Q: The target is the transcriptional regulator MntR from Parachlamydiales: MKKKIHRAVPFIATRNHHLLEVAEDYVEIVQDLITAKGEARVCDIAEYLGVSHVTVIRAVERLKKKGYLTSQQHQPVTLTAEGEKLAAFCKKRHKFLLVYLMALGVPEDIAAIDVEGMEHHISQVTMEAFQKHLEFLQK

The starting binder is a nanobody: QLQLVESGGGLVQAGGSMRLSCAASGTSDFLTMGWHRQAPGKQRELVAKIIGTLTFYDDSVKGRFTISRDNTKNTVYLQMNSLKVEDTAVYYCAAKLSIRLPFLYWGQGTQVTVSS

In silico complex, binder last:
């Protein structure tokens, strides 16, 4: 049984990471929009994530069920307490990874793209190693 | 409402120095703060910025300008030394909240005029 599943484990992990990626990206952009504009409207979320209005609506409904977002009928999107905790964590990680890649010599525009692709897939152990390395480089 | 307020501009002789300041009202933790300038008849261009602990400069100002940031006062500074007439411009403070958002916060601008 487990040996059959071994070859599927990376594939299953990728699917699970995709679901978590959506939650992390959405809570972060919602928090940023509330800070920047006073509210997080579906149209702004769609613009800055580069997805359709319909995609945003579907993702928001799923994340409400997961307990990260709230919205009242015809109102802007807001964060639950759990959503705020996740957003703060993701924002700190996002900023750190951008700075870390740039400190290694990666140009900002490429680093920003690469952080978007990698930030959801890095274990805590690896993040801690990156943090120690950045501190060493800045001596 | 977060606002960026520049100060420190004015008239200076070529070869002189000037320090610009930009204070952000509120307590936002900006990803990027920096300075852009727009000379008469030219496009607005980046002069210097700070991202986290990293600083970046346009080639035309490297070695002459120094950007610094005081996070306890939510303030960014631009020390401009060895000023040239071509540095004459309106200098704008700008801030960016996060990687996914553009520069959404801009000051009103401060005039820097360098006379020969």
């Amino acid at each position: 049984m487990k040996k059959k599943i071994h070859r599927a484990v990376p594939f299953i992990a990728t699917r699970n990471h995709h679901l978590l990626e959506v939650a992390e990206d959405y809570v972060e952009i919602v928090q940023d929009l509330i800070t920047a504009k006073g509210e997080a409207r579906v149209c702004d979320i769609a613009e800055y994530l580069g997805v359709s209005h319909v995609t945003v609506i579907r993702a928001v409904e799923r994340l409400k069920k997961k307990g990260y977002l709230t919205s009242q009928q015809h109102q802007p999107v807001t964060l639950t307490a759990e959503g705020e905790k996740l957003a703060a964590f993701c924002k700190k990680r996002h900023k750190f990874l951008l700075v870390y890649l740039m400190a290694l010599g990666v140009p900002e525009d490429i680093a920003a793209i690469d952080v978007e692709g990698m930030e959801h897939h890095i274990s805590q152990v690896t993040m801690e190693a990156f943090q120690k390395h950045l501190e060493f480089l800045q001596k | 409402q977060l606002q960026l307020v520049e100060s420190g501009g004015g008239l200076v002789q070529a070869g002189g120095s000037m320090r610009l300041s930009c204070a952000a009202s509120g307590t936002s933790d900006f990803l990027t703060m920096g300075w852009h300038r727009q000379a008469p008849g030219k496009q607005r261009e980046l002069v210097a910025k700070i991202i986290g602990t990293l600083t970046f400069y346009d080639d035309s100002v490297k070695g002459r300008f120094t950007i610094s940031r005081d996070n306890t006062k939510n303030t960014v500074y631009l020390q401009m030394n060895s000023l040239k007439v071509e540095d004459t411009a309106v200098y704008y403070c700008a801030a960016k909240l996060s990687i996914r958002l553009p520069f959404l916060y801009w000051g009103q601008g401060t005039q820097v005029t360098v006379s020969s």

Where do they meet?

A: On target helices that offer an acidic stretch around Asp25 and Asp32, the basic Lys91 and Lys95, and a hydrophobic patch of Leu98, Val99 and Met102. Numbering is sequential along each chain, not an antibody scheme. All structures and outcomes here are predictions, untested by experiment.

Q: The first trial pairs S28I with L54A. In CDR1, Ser28 grazes target Thr35; in CDR2, Leu54 rests on target Val99 and Met102. Should I expect binding to stay intact, or change?

A: It is predicted to change, much for the worse, and no reliable binding pose emerges. Lost hydrophobic contact is plausible, but this trial cannot separate the edits. The starting design stays.

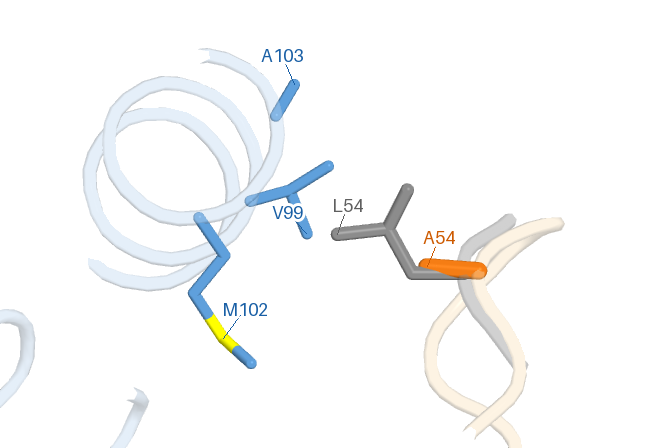
L54A laid onto the earlier design's pose, with the old side chain gray, the new one orange, and target Val99, Met102 and Ala103 blue. The close-ups each come from a single predicted structure, whose polar contacts are dashed; the discussion ignores those that don't recur across predictions.

Q: Thr53 in CDR2 hydrogen-bonds to target Gln138. Is T53V neutral for binding?

A: No, it's predicted to be beneficial, and it is carried forward. Valine, similar in shape but lacking the hydroxyl, packs against Gln138, so the hydrogen bond was probably worth little. Elsewhere, binder Phe103 reaches target Ala36, while binder Ile51 leaves target Glu108.

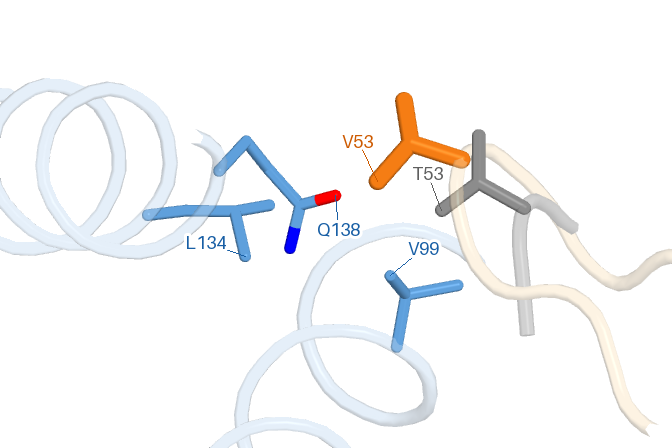
T53V beside target Val99, Leu134 and Gln138.

Q: Leu97 in CDR3 lies against target Asp32, Thr35 and Ala36, with a backbone hydrogen bond to Lys91. Is L97W likely to hurt the interaction?

A: Yes, it is expected to hurt badly. The nanobody has no convincing placement, suggesting that the bulky indole is hard to accommodate here.

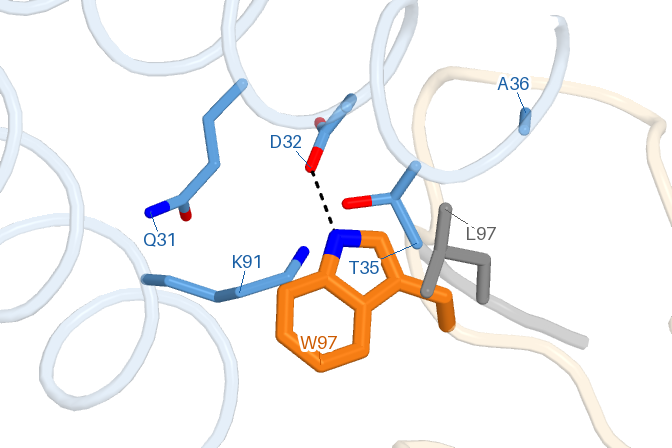
L97W among target Asp32, Thr35, Ala36 and Lys91.

Q: L97G removes that same side chain altogether. True or false: compared with the best design so far, binding changes very little.

A: False; predicted binding deteriorates sharply, again without a dependable pose. Glycine offers no side chain to pack and probably loosens the loop. Leucine's intermediate size seems to suit the spot, and it stays.

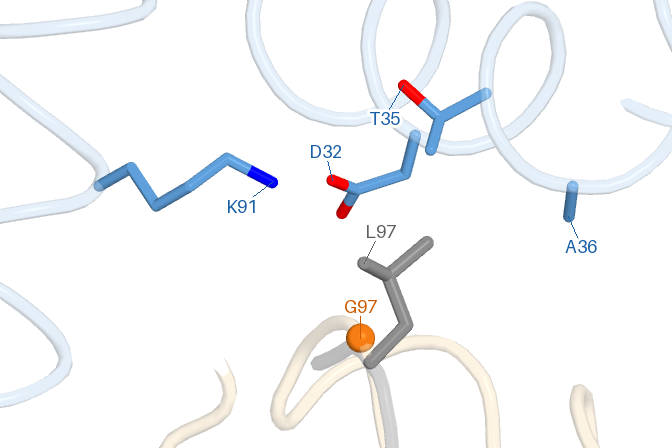
L97G with target Asp32, Thr35, Ala36 and Lys91.

Q: Phe103 in CDR3 touches target Ala36 and Lys37. Should I expect F103T to leave binding intact, or change it?

A: Change it, for the better in the prediction, so it joins T53V. Threonine makes no lasting target contact, but binder Thr27, Asp29 and Ile51 now meet target Thr35, Lys91 and Leu98, respectively. Binder Asp29 and Phe30 lose polar links to target Lys95, and binder Pro102 leaves target Tyr48. Removing the ring may let the loops settle more favorably.

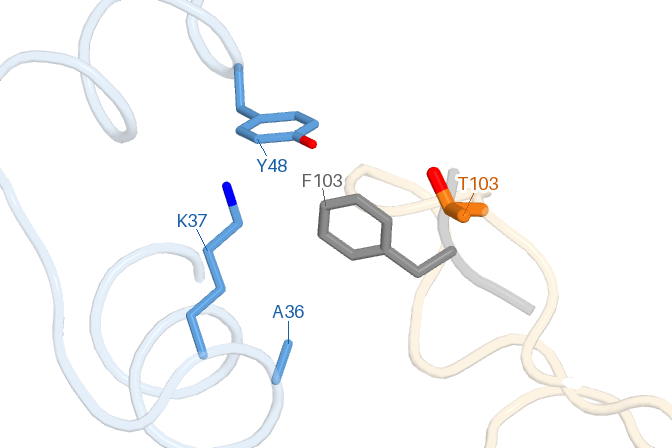
F103T near target Ala36, Lys37 and Tyr48.

Q: Binder Leu54 now covers target Val99, Met102 and Ala103. Is L54A alone a neutral edit?

A: No, it's predicted to be highly detrimental. Alanine reaches only Val99, and other binder contacts go too: Val53 with target Gln138, Leu97 with target Lys91, and Ile99 with target Leu98. Leucine appears to anchor the wider interface on this hydrophobic patch.

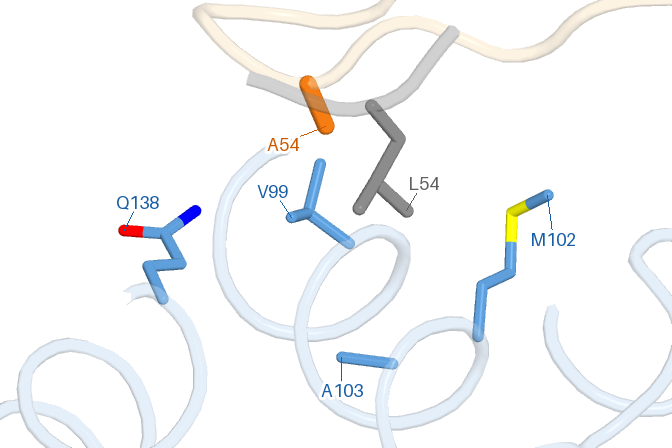
L54A with target Val99, Met102, Ala103 and Gln138.

Q: Leu31 in CDR1 sits against target Lys95 and Leu98. Could you tell me whether L31K is likely to hurt?

A: Yes, the predicted damage is large, and no credible pose remains. The edit probably puts a positive charge into a nonpolar contact, right beside a target lysine.

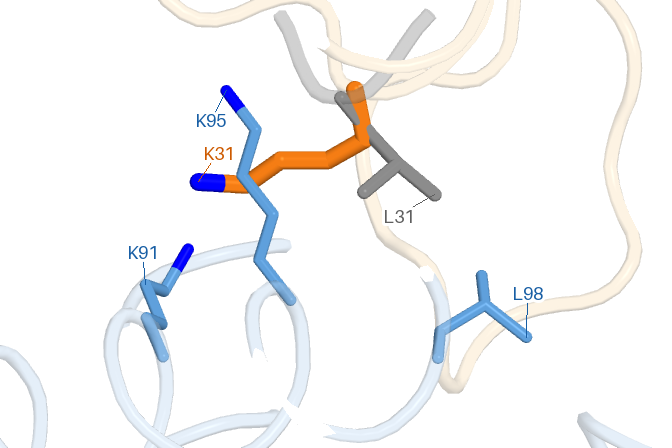
L31K facing target Lys91, Lys95 and Leu98.

Q: Asp29 in CDR1 leans on target Lys91. True or false: D29R changes binding very little.

A: False; computed binding falls steeply. Arginine finds no stable partner and binder Thr27 leaves target Thr35, though binder Arg100 gains packing with target Glu116. Reversing the charge near the target's lysines likely turns attraction into repulsion.

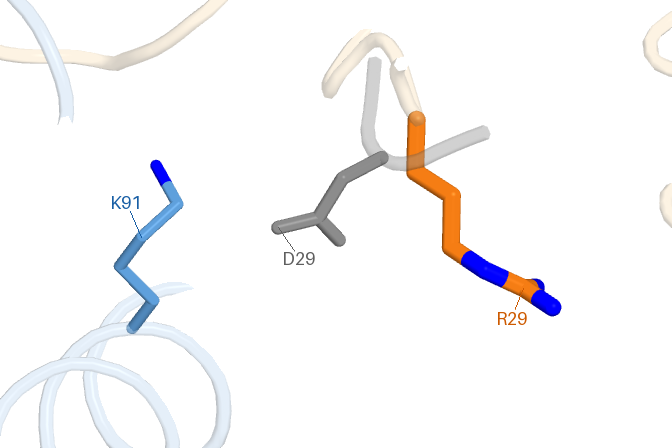
D29R near target Lys91.

Q: Ile99 in CDR3 contacts target His94, Leu98 and Ala112. Should I expect I99Y to leave binding intact?

A: Yes, predicted binding is about the same, and isoleucine stays. Tyrosine keeps only the Ala112 contact, and binder Lys96 loses a salt bridge to target Glu108. Isoleucine's particular packing therefore seems dispensable.

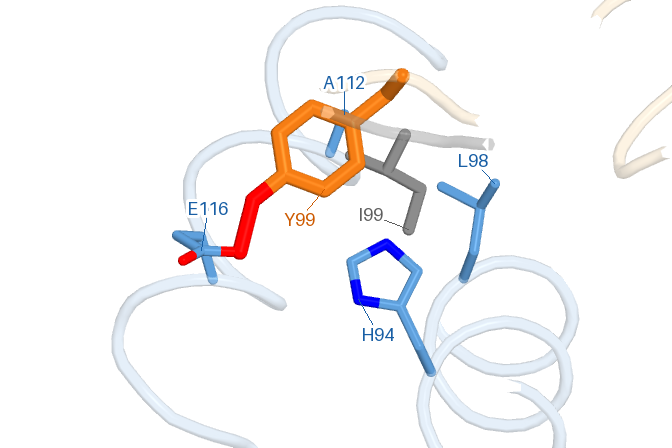
I99Y among target His94, Leu98, Ala112 and Glu116.

Q: Ser98 in CDR3 hydrogen-bonds to target Asp32. Is S98P neutral?

A: No, it's expected to be very detrimental. Proline instead meets target Lys91, through packing and a backbone hydrogen bond, while binder Ile99 and Arg100 pick up Asp32. Binder Thr27 and Asp29 lose their contacts. The new interactions apparently cannot repay the missing hydroxyl and constrained backbone.

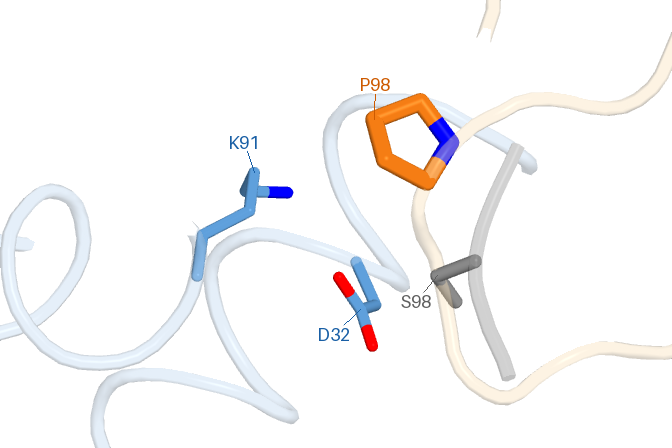
S98P with target Asp32 and Lys91.

Q: Ile51 in CDR2 touches target Leu98, Val99 and Met102, and binder Ile99 still touches target His94, Leu98 and Ala112. Are I51L and I99D together likely to hurt?

A: No, they are predicted to help, and both are carried forward. Leu51 keeps its predecessor's partners and adds target Lys95, while Asp99 packs against and hydrogen-bonds to target His94. Binder Leu54 leaves target Ala103, and binder Arg100 loses a salt bridge to target Glu119. Broader packing, the new polar bond or both could explain the gain.

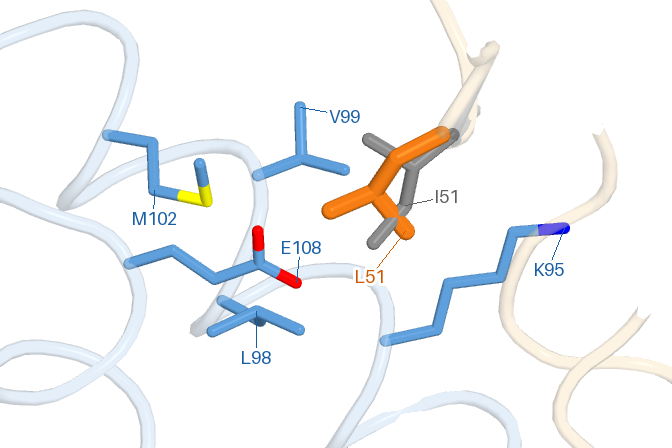
I51L beside target Lys95, Leu98, Val99 and Met102.

Q: That leaves binder Leu54 on target Val99 and Met102. True or false: L54F changes binding very little.

A: False; modelled binding deteriorates. The ring adds target Ala103, but binder Leu51 trades Val99 and Met102 for target Glu108. A larger residue here seems to crowd its neighbor off the patch.

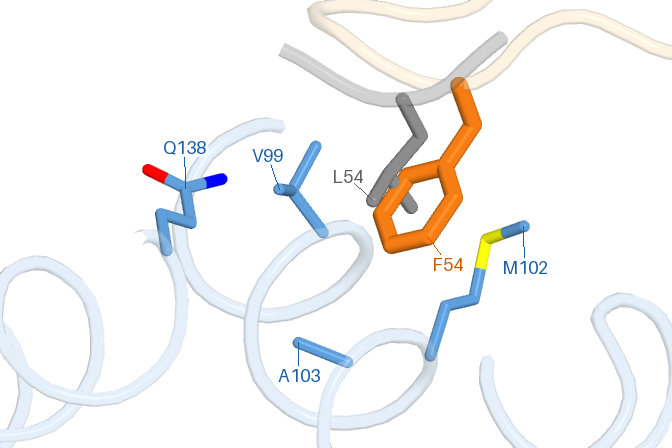
L54F with target Val99, Met102, Ala103 and Gln138.

Q: In CDR3, Leu97 now touches target Asp32 and Thr35, and Leu101 touches target Ile29, Asp32, Leu33 and Tyr48. Should L97W with L101F leave binding intact, or change it?

A: The prediction is a change for the worse. Trp97 adds packing with target Gln31 and Lys91, plus hydrogen bonds to Asp32 and Lys91, and Phe101 adds target Ala36. However, binder Thr27, Asp29 and Arg100 lose packing, although Asp29 regains its salt bridge to target Lys95. The rings may fit only at their surroundings' expense, and neither can be blamed alone.

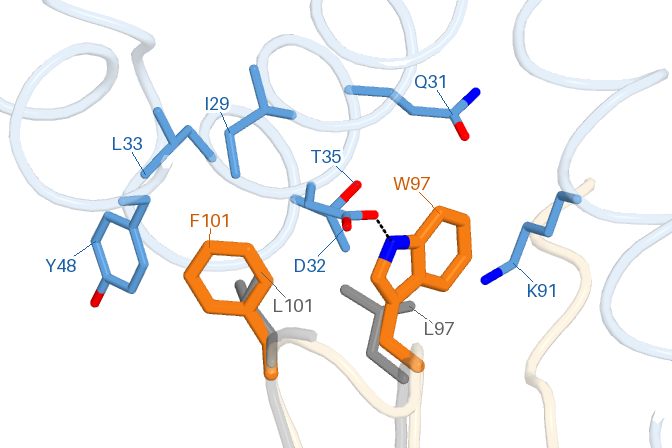
L97W and L101F among target Ile29, Asp32, Thr35, Tyr48 and Lys91.

Q: Binder Leu51 spans target Lys95, Leu98, Val99 and Met102, sharing Val99 and Met102 with binder Leu54. Is L51I with L54I neutral?

A: Yes, roughly neutral as predicted, so both leucines stay. Ile51 touches just target Met102 and Glu108, while Ile54 adds target Ala103. The patch seems to accept either aliphatic shape. This hints that I99D drove the earlier gain, but the accompanying L54I leaves that uncertain.

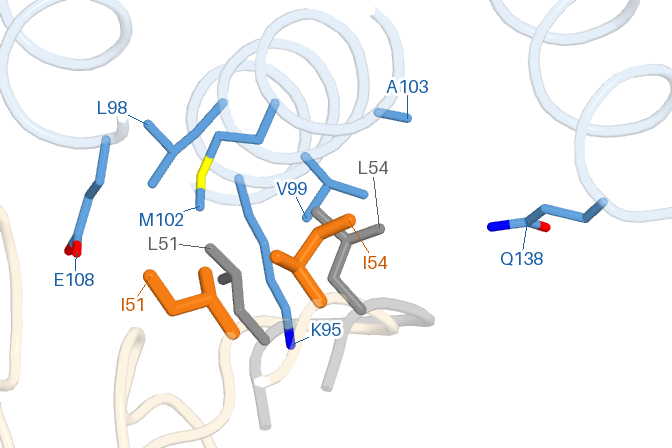
L51I and L54I near target Leu98, Val99, Met102, Ala103 and Glu108.

Q: Arg100 in CDR3 forms salt bridges with target Asp25 and Glu116 and touches Ile29, while binder Leu97 rests on target Asp32 and Thr35. Is L97F with R100Y likely to hurt?

A: Yes, binding is expected to weaken. Tyr100 hydrogen-bonds to the same acids and adds packing with target Glu28 and Leu49, while Phe97 adds target Ala36. Neutral hydrogen bonds may be a poor substitute for a positive charge here, though the ring at binder position 97 could also be responsible.

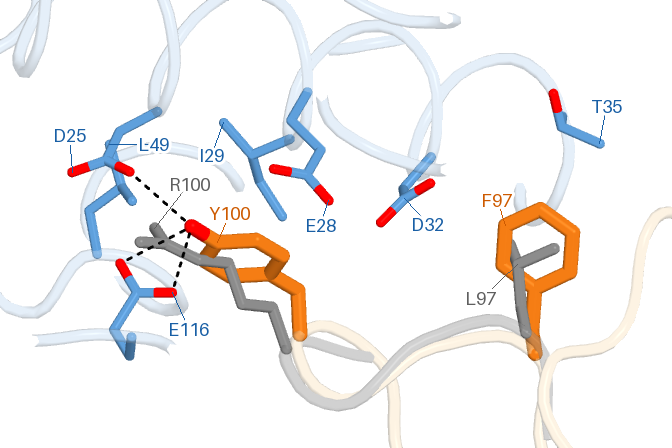
R100Y and L97F with target Asp25, Ile29, Asp32, Thr35 and Glu116.

Q: Binder Val53 lies against target Gln138. True or false: V53F changes binding very little.

A: True, according to the prediction, so valine stays. Phenylalanine keeps Gln138 and also reaches target Val99 and Leu134. The contacts don't explain why that brings no gain.

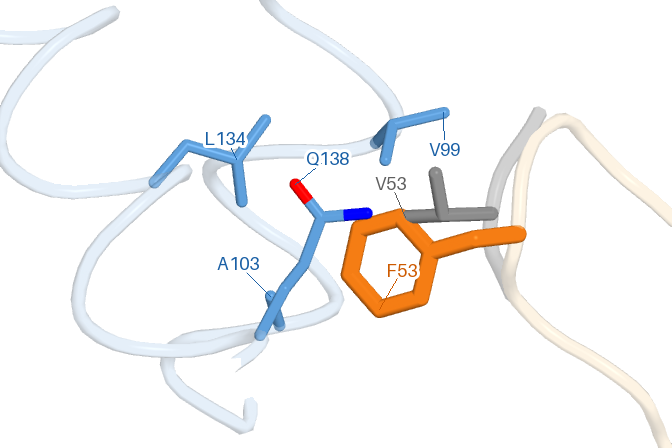
V53F beside target Val99, Ala103, Leu134 and Gln138.

Q: Binder Leu101 nestles among target Ile29, Asp32, Leu33 and Tyr48. Should I expect L101P to leave binding intact, or change it?

A: Expect a large predicted change for the worse, with no trustworthy pose. Proline probably cannot fill this mostly hydrophobic spot, and it may distort CDR3.

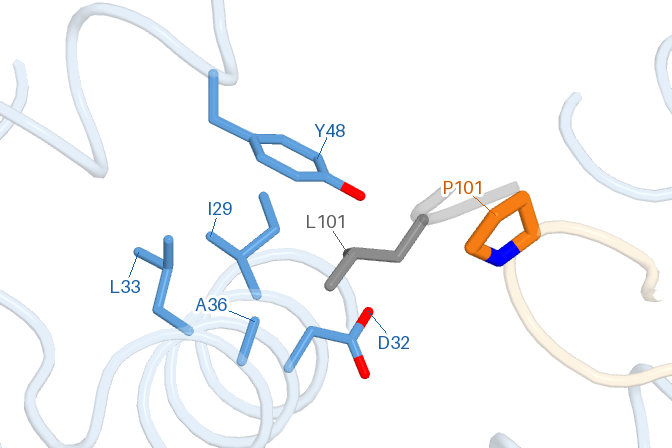
L101P among target Ile29, Asp32, Leu33 and Tyr48.

Q: Which design is best overall?

A: The one carrying I51L, T53V, I99D and F103T, predicted to be far better than the start, with a confidently modelled interface: QLQLVESGGGLVQAGGSMRLSCAASGTSDFLTMGWHRQAPGKQRELVAKILGVLTFYDDSVKGRFTISRDNTKNTVYLQMNSLKVEDTAVYYCAAKLSDRLPTLYWGQGTQVTVSS

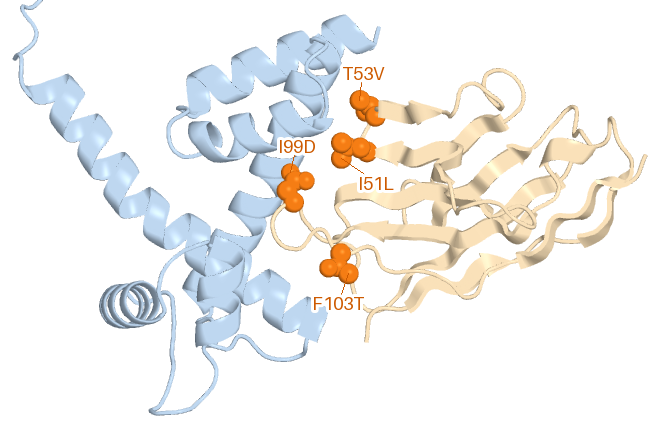
The final complex, with the target pale blue, the binder pale orange and side chains that differ from the start as orange spheres.

Q: What does this target want from a binder?

A: The predictions favor medium-sized aliphatic side chains in two areas: binder positions 31, 51 and 54 on the target's Leu98, Val99 and Met102 patch, and binder Leu97 and Leu101 along the helix bearing target Asp32. Around these, they favor matched polar partners: binder Asp29 near target Lys91, binder Ser98 at target Asp32 and, less certainly, binder Asp99 at target His94 and binder Arg100 at target Asp25 and Glu116.

On the binder, position 53 does well with valine or phenylalanine, and position 103 does better with threonine than phenylalanine. The predictions argue against positive charge at 29 or 31, shrinking or enlarging the leucines at 54 and 97, and proline at 98 or 101. Extra contacts from an aromatic ring are not in themselves a sign of better predicted binding.